Scientist: The target is a YhcH/YjgK/YiaL family protein from Mucilaginibacter: MKHLITYKNIMLVILLSLTTAGVSAQQQEITAKSAKTWVKDRVWANGLKLKLNSSTNNVEFAKQYAANKAAWDKAFEFLRERNLEQIEPGKYPLDGDNVYAMITEGPSKEPENALWESHQNYIDLQYVIKGKEKIGVAPIESLMITKPYDPEKDFANYSGDGKYFTATPDEFFLFFPSDGHRPNIKVDGYDKVKKLVIKIKEIK

The starting nanobody, numbered sequentially, is: QLQLVESGGGLVQAGGSLRLSCTASGSIFAAGWFRQGPGKEREFVAYINWSGGSTYYADSVKGRFTISRDNAKNTLYLQMNSLKSEDTAVYYCAAKSVGNLKKQVWGKGTRVTVSS

Co-folded model of the target and the binder:
């Protein structure tokens, strides 16, 4: 009787100590498959109906959203809730330097004046409120650097080629630091384009 | 480290042709030609993706200039036809190494002078 109770107590203590001694903080890995599923589920959207353009780096989106959910939710709230048709051009802070919006209205560029660009400190959310423009997308690794990264402006320029999309009010784009983008290209018949750019701080 | 050496620059009359070469000492991912005219900023001329061979040109040279590569010789070319006085510049090749895609390497340049 006493010896059997002693063995049961020792084995219970050993099992508890084994389960608690090996635990360490593990960073959950986001795969291309899990990121694609997460993007398709639209849990991040909180009722936003706009389509996300197919050029999106799903892995980067999932990582950045998880790292900075509050900032992303403010960006999507602005995109979802503001009367973008009536908003005036200007700069709109949403959360200090963490998230801010810029509204512009004006003509697009002829292709020869439209440059490839990237940013390192901020992610671009770009949305055409009214009109159409053409946007090129390519990994910066596949482009040639024409103007090196300027940390004061958070900006670099490139030349090369990529995949082109017609940006319309039905969808928005996300450009992460590894994404080169060539925005503001004129589409025939669209003399003036009203456009939203939201800057969301990149989490390193 | 990737090194690039240009050759083939010189004096040529307007309307003439010239072929530039750039030999690389390492594996290339993407490459291009740039130029700097008198009193001007350096500007893009042409691009080639090394494996797929896709090309892209500045508007000012489209239809006149052709970029190409020879994988066996590890050499980049720029064929310049119908040359104009505004094409006068120092021409540089640039490339990204397979081993470090975030670093762009430059050649020392070769001078092209187009006289009328």
């Amino acid at each position: 009787m006493k010896h059997l109770i002693t063995y049961k107590n020792i084995m219970l203590v050993i099992l508890l100590s084994l389960t608690t001694a090996g635990v360490s903080a593990q960073q959950q890995e986001i795969t291309a498959k899990s990121a694609k599923t997460w993007v398709k589920d639209r849990v991040w959207a909180n009722g936003l109906k706009l389509k996300l353009n197919s050029s999106t780096n799903n892995v980067e989106f999932a990582k950045q959203y998880a790292a900075n959910k509050a900032a992303w939710d403010k960006a999507f709230e602005f995109l979802r809730e503001r009367n973008l048709e009536q908003i005036e051009p200007g700069k709109y802070p949403l959360d200090g330097d963490n998230v801010y919006a810029m509204i512009t209205e004006g003509p697009s560029k002829e292709p020869e004046n439209a440059l490839w660009e990237s940013h390192q400190n901020y992610i671009d959310l770009q949305y055409v409120i009214k009109g159409k423009e053409k946007i090129g997308v390519a990994p910066i690794e596949s482009l040639m650097i024409t103007k090196p990264y300027d940390p004061e402006k958070d900006f670099a320029n490139y030349s090369g080629d990529g995949k082109y999309f017609t940006a319309t009010p039905d969808e928005f784009f996300l450009f992460f630091p590894s994404d080169g983008h060539r925005p503001n290209i004129k589409v025939d018949g669209y003399d003036k384009v009203k456009k939203l750019v939201i800057k969301i701080k990149e989490i390193k | 480290q990737l090194q690039l050496v240009e050759s083939g620059g010189g004096l040529v009359q307007a309307g003439g042709s010239l072929r530039l070469s750039c030999t690389a000492s390492g594996s290339i991912f993407a490459a291009g030609w740039f130029r700097q005219g008198p009193g001007k900023e350096r500007e893009f001329v042409a691009y080639i993706n090394w494996s797929g061979g896709s090309t892209y040109y500045a508007d000012s040279v489209k239809g006149r200039f052709t970029i190409s590569r020879d994988n066996a010789k590890n050499t980049l070319y720029l064929q310049m036809n119908s040359l104009k006085s505004e094409d006068t510049a120092v021409y540089y090749c640039a490339a990204k190494s397979v081993g470090n895609l975030k670093k762009q390497v430059w050649g020392k340049g070769t001078r092209v002078t187009v006289s009328s």

Colleague: All structures and binding outcomes here are computational estimates, and none has been measured.

Scientist: The first variant combines p.Ser97Ala and p.Lys102Asn. Binder Ser97 has no consistent contact, and Lys102 grazes target Ile145. Does it bind better than the start?

Colleague: No, it's predicted to be a poorer binder. Neither new residue keeps a contact. Losing a positive charge near target Glu141 might matter, but the contacts explain little.

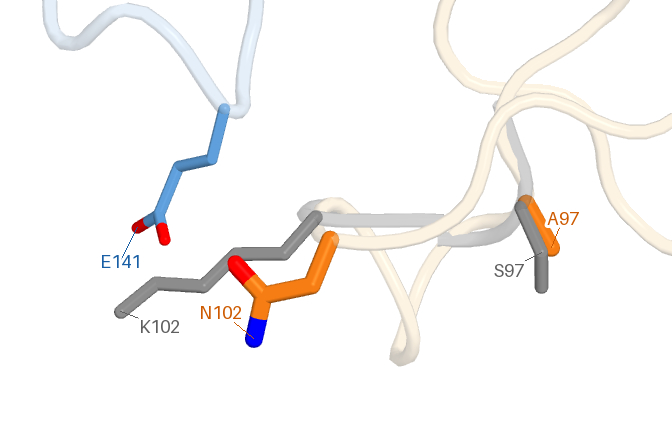
Binder p.Ser97Ala and p.Lys102Asn are shown with target Glu141, with old side chains gray, new ones orange and the target blue. The close-ups each come from a single predicted structure, whose polar contacts are dashed; some don't hold up in repeat predictions, and the text doesn't count them.

Scientist: Any binding benefit from p.Phe29Asn with p.Lys96Ile? Binder Phe29 rests on target Ser142, while Lys96 hydrogen-bonds to the backbone of target Ile140 and Leu143 and touches Ile145.

Colleague: None. The pair is a large predicted liability, with no reliable pose. Isoleucine's side chain cannot donate those hydrogen bonds, which probably contributes.

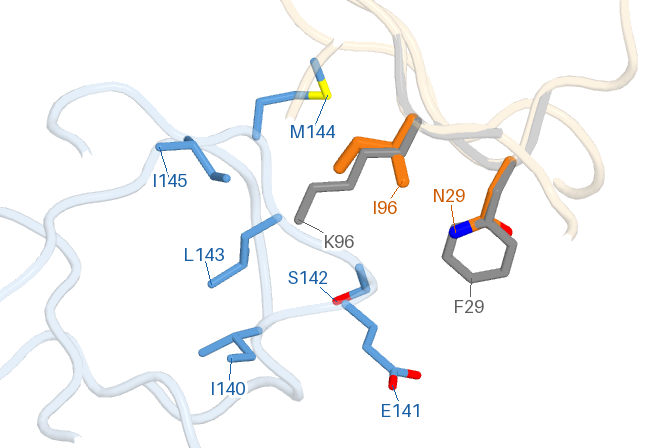
Binder p.Phe29Asn and p.Lys96Ile are overlaid on the earlier pose beside target Ile140 through Ile145.

Scientist: Rate p.Tyr47Leu with p.Gln104Ile: helps, hurts, or neutral? Binder Tyr47 hydrogen-bonds to target Ser142's backbone and touches Met144 and Gly160. Binder Gln104 lies against target Met144 and Ile145, bonding to the latter's backbone.

Colleague: Hurts badly in the prediction, leaving no dependable placement. Both replacements are hydrocarbons, so lost backbone hydrogen bonds are a plausible cause.

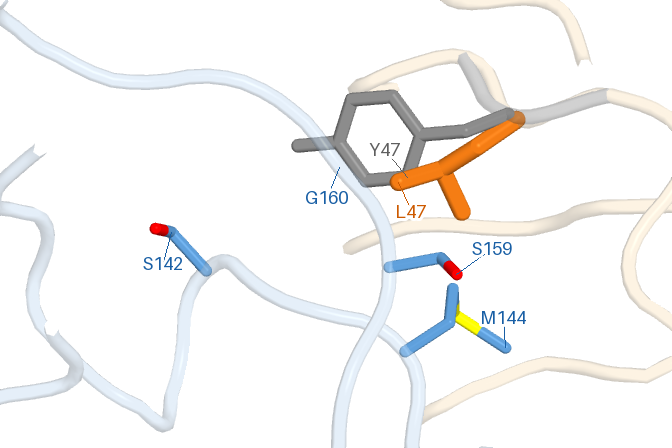
Binder p.Tyr47Leu is overlaid on the earlier pose beside target Ser142, Met144 and Gly160.

Scientist: Does p.Ala31Ile with p.Tyr56Trp beat the running best? Binder Ala31 brushes target Met144, and Tyr56 sits against target Gly160 and Asp161.

Colleague: No, expected binding is poorer. Binder Ile31 still only brushes target Met144, while Trp56 meets target Glu112 and Arg182 instead. The larger ring may not fit the original spot.

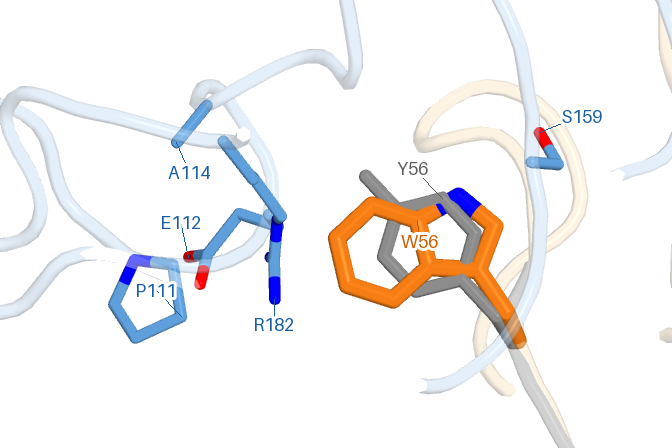
Binder p.Tyr56Trp is shown with target Glu112, Ser159 and Arg182.

Scientist: Any benefit from p.Phe29Tyr with p.Val98Lys? Binder Phe29 touches target Ser142, and Val98 has no regular partner.

Colleague: None. It's a predicted liability. Binder Tyr29 only skims target Ser142 and Asp161, and Lys98 finds no steady partner. Despite new contacts elsewhere, binder Lys96 loses its bond to target Ile140 and Gln104 its packing against target Ile145, which may explain the decline.

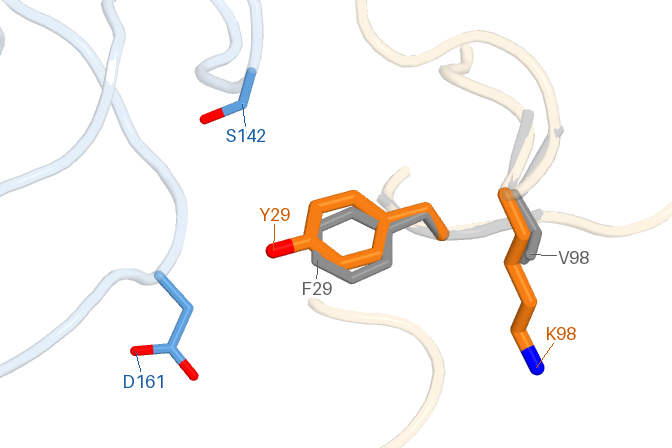
Binder p.Phe29Tyr and p.Val98Lys are shown with target Ser142 and Asp161.

Scientist: How do you rate p.Leu101Arg with p.Gln104Tyr? Binder Leu101 leans on target Glu141, and Gln104 holds target Met144 and Ile145.

Colleague: It hurts modelled binding greatly, and no trustworthy pose emerges. A bulky tyrosine probably cannot reproduce glutamine's backbone bond, though neither mutation is isolated.

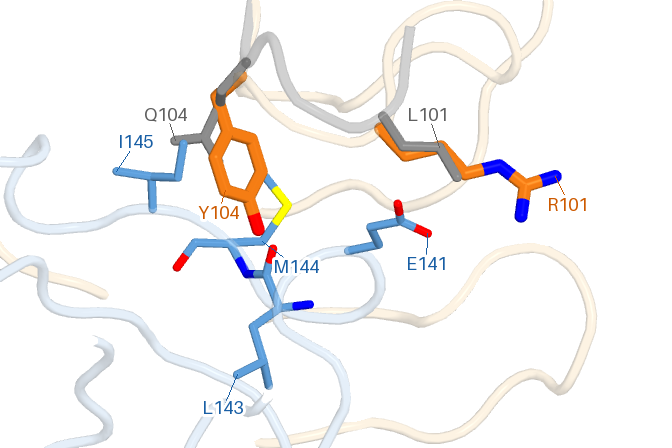
Binder p.Leu101Arg and p.Gln104Tyr are overlaid on the earlier pose beside target Glu141, Met144 and Ile145.

Scientist: Is the p.Lys96His and p.Lys102Asp version a better binder? Binder Lys96 bonds to target Ile140 and Leu143, and Lys102 grazes target Ile145.

Colleague: No, it's predicted to be far poorer, with its placement uncertain. Histidine may be too short to reach the backbone, and target Glu141 may repel aspartate.

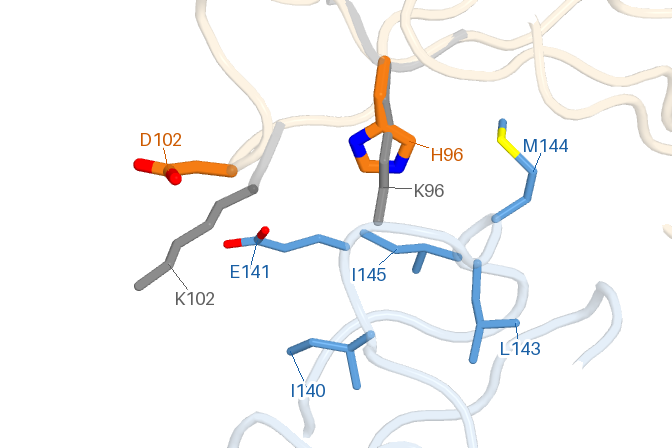
Binder p.Lys96His and p.Lys102Asp are overlaid on the earlier pose beside target Ile140, Glu141, Leu143 and Ile145.

Scientist: Any gain from p.Ala30Phe with p.Gln104Ile? Binder Ala30 lightly touches target Ser142 and Met144, and Gln104 bonds to target Ile145.

Colleague: None. It's a severe computed liability, without a convincing pose. Glutamine's hydrogen-bonding amide is gone again, and phenylalanine might also crowd the interface.

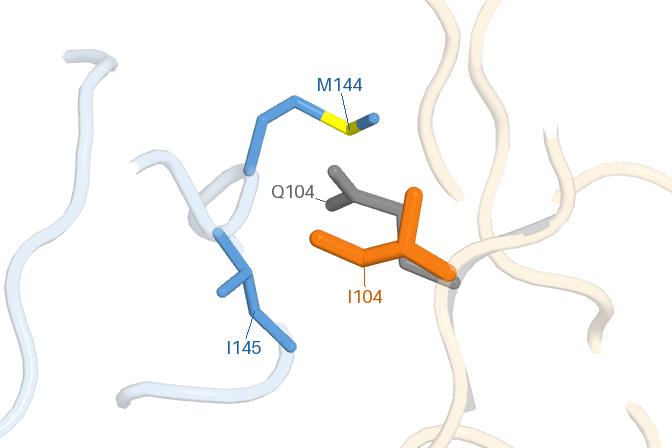
Binder p.Gln104Ile is overlaid on the earlier pose beside target Met144 and Ile145.

Scientist: Rate p.Phe29Arg with p.Ala31Val. Binder Phe29 rests on target Ser142, and Ala31 just reaches target Met144.

Colleague: Hurts heavily, by prediction. No reliable complex shows why, but exchanging an aromatic ring for a flexible, charged chain could unsettle this binder loop.

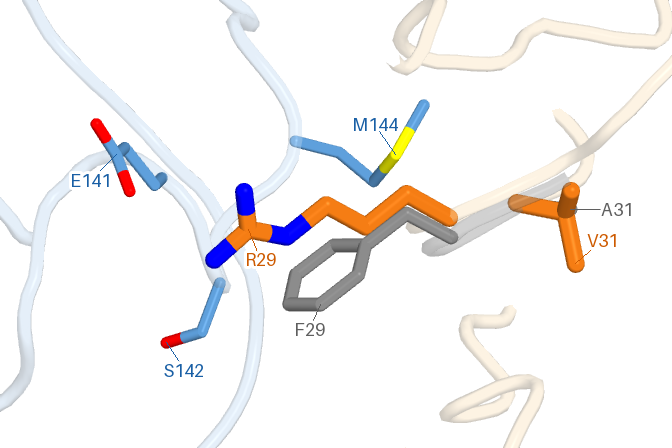
Binder p.Phe29Arg and p.Ala31Val are overlaid on the earlier pose beside target Glu141, Ser142 and Met144.

Scientist: Does p.Phe29Leu with p.Ala94Val improve on the running best? It replaces that same ring on target Ser142, and binder Ala94, which skims target Met144.

Colleague: No, predicted binding is far poorer, and the pose is unresolved. Hydrophobicity alone may not replace the ring, or valine may be too bulky at binder position 94.

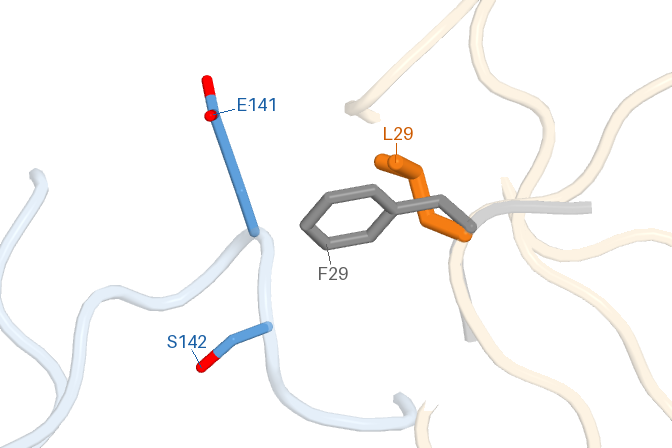
Binder p.Phe29Leu is overlaid on the earlier pose beside target Glu141 and Ser142.

Scientist: Any benefit from p.Tyr56Lys with p.Ala95Val? Binder Tyr56 sits against target Gly160 and Asp161, and Ala95 grazes target Met144.

Colleague: Yes, a large predicted benefit, so both mutations enter the running best. Binder Lys56 keeps both contacts and adds a salt bridge to target Asp161, while Val95 still only grazes target Met144. Binder Ser54 now hydrogen-bonds to target Asp161 too, and Ala30 settles against target Ser142. Giving the carboxylate polar partners is the likely gain, though valine may contribute.

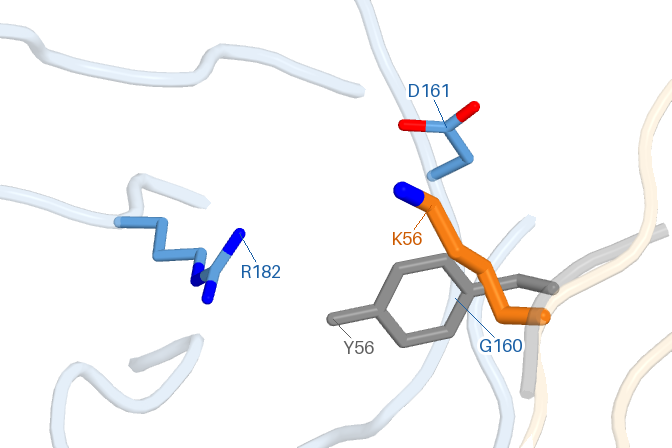
Binder p.Tyr56Lys is shown with target Gly160, Asp161 and Arg182.

Scientist: Does p.Gly32Ala with p.Tyr47Ala help, hurt, or neither? Binder Gly32 brushes target Met144, while Tyr47 engages target Ser142, Met144 and Gly160.

Colleague: It hurts predicted binding greatly. Binder Ala32 remains marginal, and Ala47 merely skims target Ser159. Some contacts form elsewhere, but binder Phe34 loses its packing against target Met144, and Lys56 against target Asp161. Removing the ring and hydroxyl probably hollows out the interface.

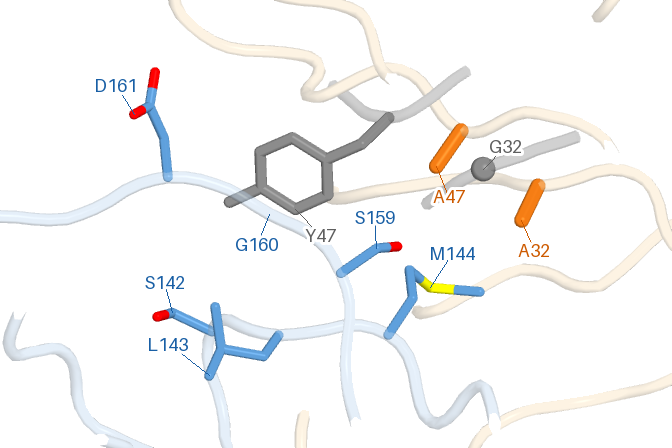
Binder p.Gly32Ala and p.Tyr47Ala are shown with target Ser142, Met144, Ser159 and Gly160.

Scientist: Is the p.Tyr47Pro and p.Gln104His version better? The old residues bond to the target backbone at Ser142 and Ile145, respectively.

Colleague: No, it's expected to be far poorer, with no credible pose. Proline cannot donate tyrosine's bond and may distort the binder's strand, while histidine may not match glutamine's geometry.

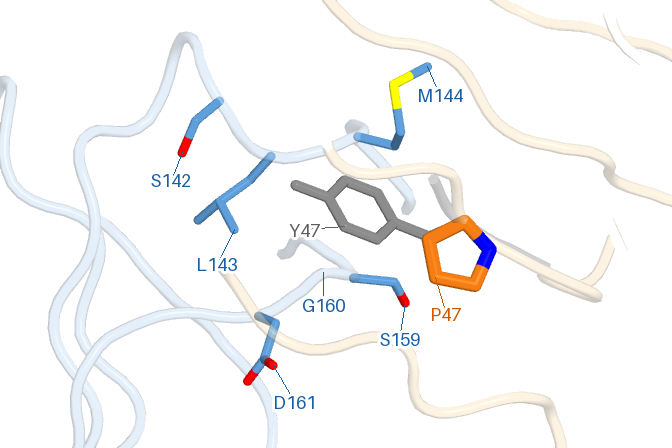
Binder p.Tyr47Pro is overlaid on the earlier pose beside target Ser142, Met144 and Gly160.

Scientist: Any benefit from p.Ala30Ser with p.Gln104Val? Binder Ala30 contacts target Ser142, and Gln104 holds target Met144 and Ile145.

Colleague: None. It's a major predicted liability, and the binder has no clear placement. Short, nonpolar valine cannot supply glutamine's bond, a likely factor, though serine's share is unknown.

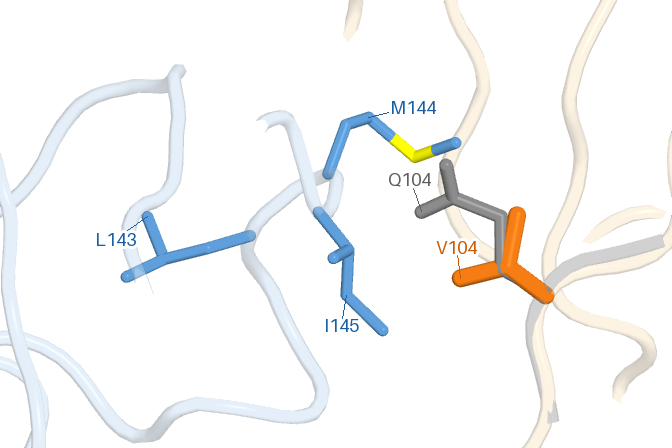
Binder p.Gln104Val is overlaid on the earlier pose beside target Leu143, Met144 and Ile145.

Scientist: Rate p.Ala30Ile with p.Leu101Arg. Binder Ala30 touches target Ser142, and Leu101 leans on target Glu141.

Colleague: Helps, in the prediction, and both join the running best. Binder Ile30 spreads across target Ser142, Leu143 and Met144. Binder Arg101 stays against target Glu141, now joined by binder Lys102. Broader packing and complementary charge may both help, although no salt bridge appears there. Arginine's presence here also suggests that p.Gln104Tyr was the problem in their earlier pairing.

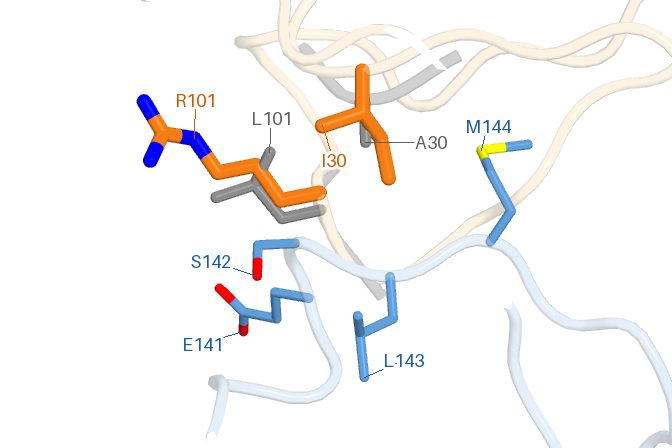
Binder p.Ala30Ile and p.Leu101Arg are shown with target Glu141 through Met144.

Scientist: Does p.Lys56Gln with p.Arg101Trp beat the running best? Binder Lys56 touches target Gly160 and forms a salt bridge with Asp161, and Arg101 meets target Glu141.

Colleague: No, modelled binding is far poorer. Binder Gln56 keeps only target Gly160, Trp101 still meets target Glu141, and binder Phe29 slips off target Ser142. Removing positive charges beside two acidic residues, including the salt bridge, is the likely cost.

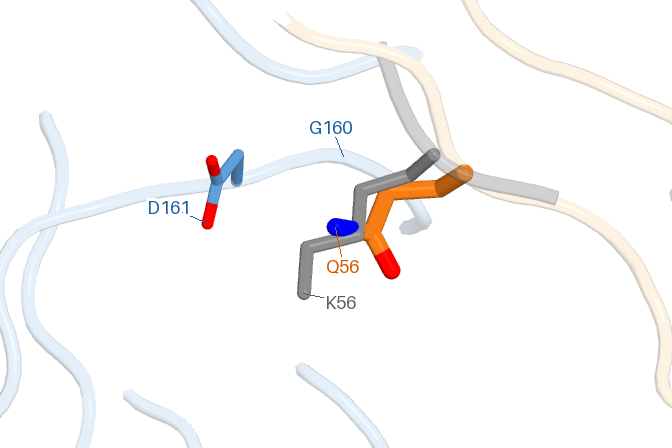
Binder p.Lys56Gln is shown with target Gly160 and Asp161.

Scientist: Any gain from p.Lys96Ile with p.Arg101His? Binder Lys96 bonds to target Ile140 and Leu143, and Arg101 lies against target Glu141.

Colleague: None. It's a large computed liability, with no dependable pose. As in the other variants replacing binder Lys96, losing the amine that reaches the target backbone is the main suspect.

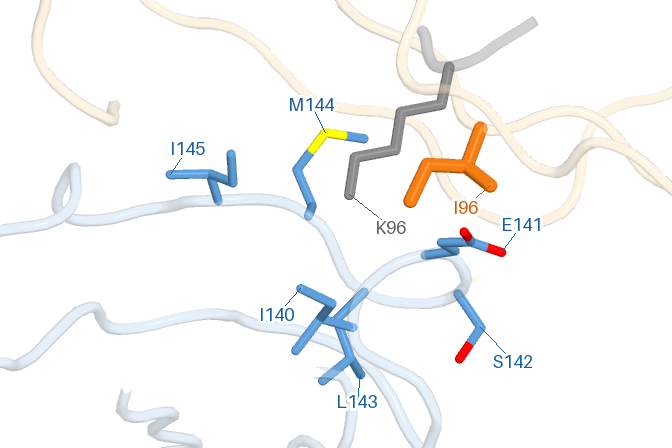
Binder p.Lys96Ile is shown with target Ile140 through Ile145.

Scientist: Rate p.Phe29Tyr with p.Tyr47His. Binder Phe29 rests on target Ser142, while Tyr47 bonds to that residue's backbone and touches target Met144 and Gly160.

Colleague: Hurts sharply, by prediction. Binder Tyr29 stays on target Ser142, but binder Ile30 loses that contact. Binder His47 touches target Met144 and Ser159 and hydrogen-bonds to the latter. That bond apparently cannot replace the one made by the longer tyrosine.

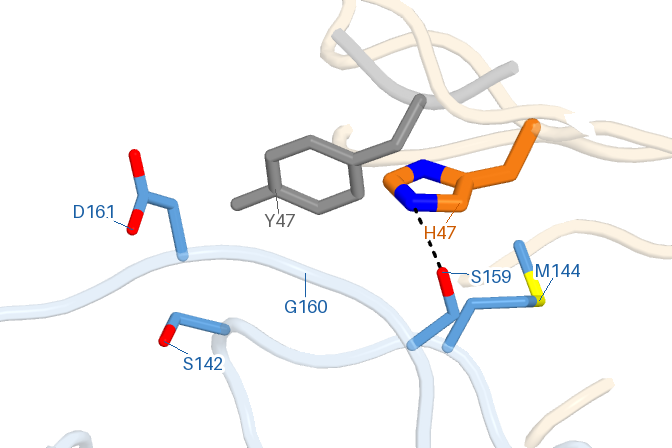
Binder p.Tyr47His is shown with target Ser142, Met144 and Ser159.

Scientist: Which design is best overall?

Colleague: The one carrying p.Ala30Ile, p.Tyr56Lys, p.Ala95Val and p.Leu101Arg, which has a confidently modelled interface and is predicted to bind far better than the start: QLQLVESGGGLVQAGGSLRLSCTASGSIFIAGWFRQGPGKEREFVAYINWSGGSTKYADSVKGRFTISRDNAKNTLYLQMNSLKSEDTAVYYCAVKSVGNRKKQVWGKGTRVTVSS

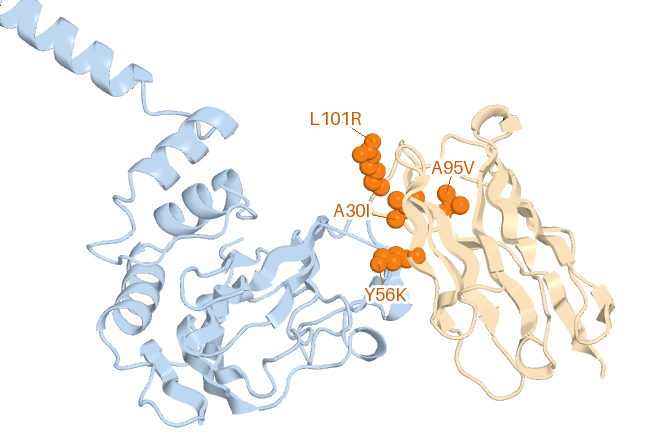
The final complex shows the target in pale blue and the binder in pale orange, with changed side chains as orange spheres.

Scientist: What does this target want from a binder?

Colleague: The predictions favor side chains that hydrogen-bond to the target backbone between Ile140 and Ile145, specifically the binder's Tyr47 hydroxyl, Lys96 amine and Gln104 amide. They also favor hydrophobic packing around target Ser142 and Met144, from an aromatic Phe29 and a branched Ile30 on the binder. Binder Phe34 and Phe44 add packing, but no variant tests them.

Positive charge appears to suit the target's acidic loops, with binder Lys56 at target Asp161 and binder Arg101 and Lys102 near target Glu141. The predictions argue against removing those charges or replacing binder Phe29, Tyr47, Lys96 or Gln104. Every mutation comes paired with another, so each residue's individual role remains an inference.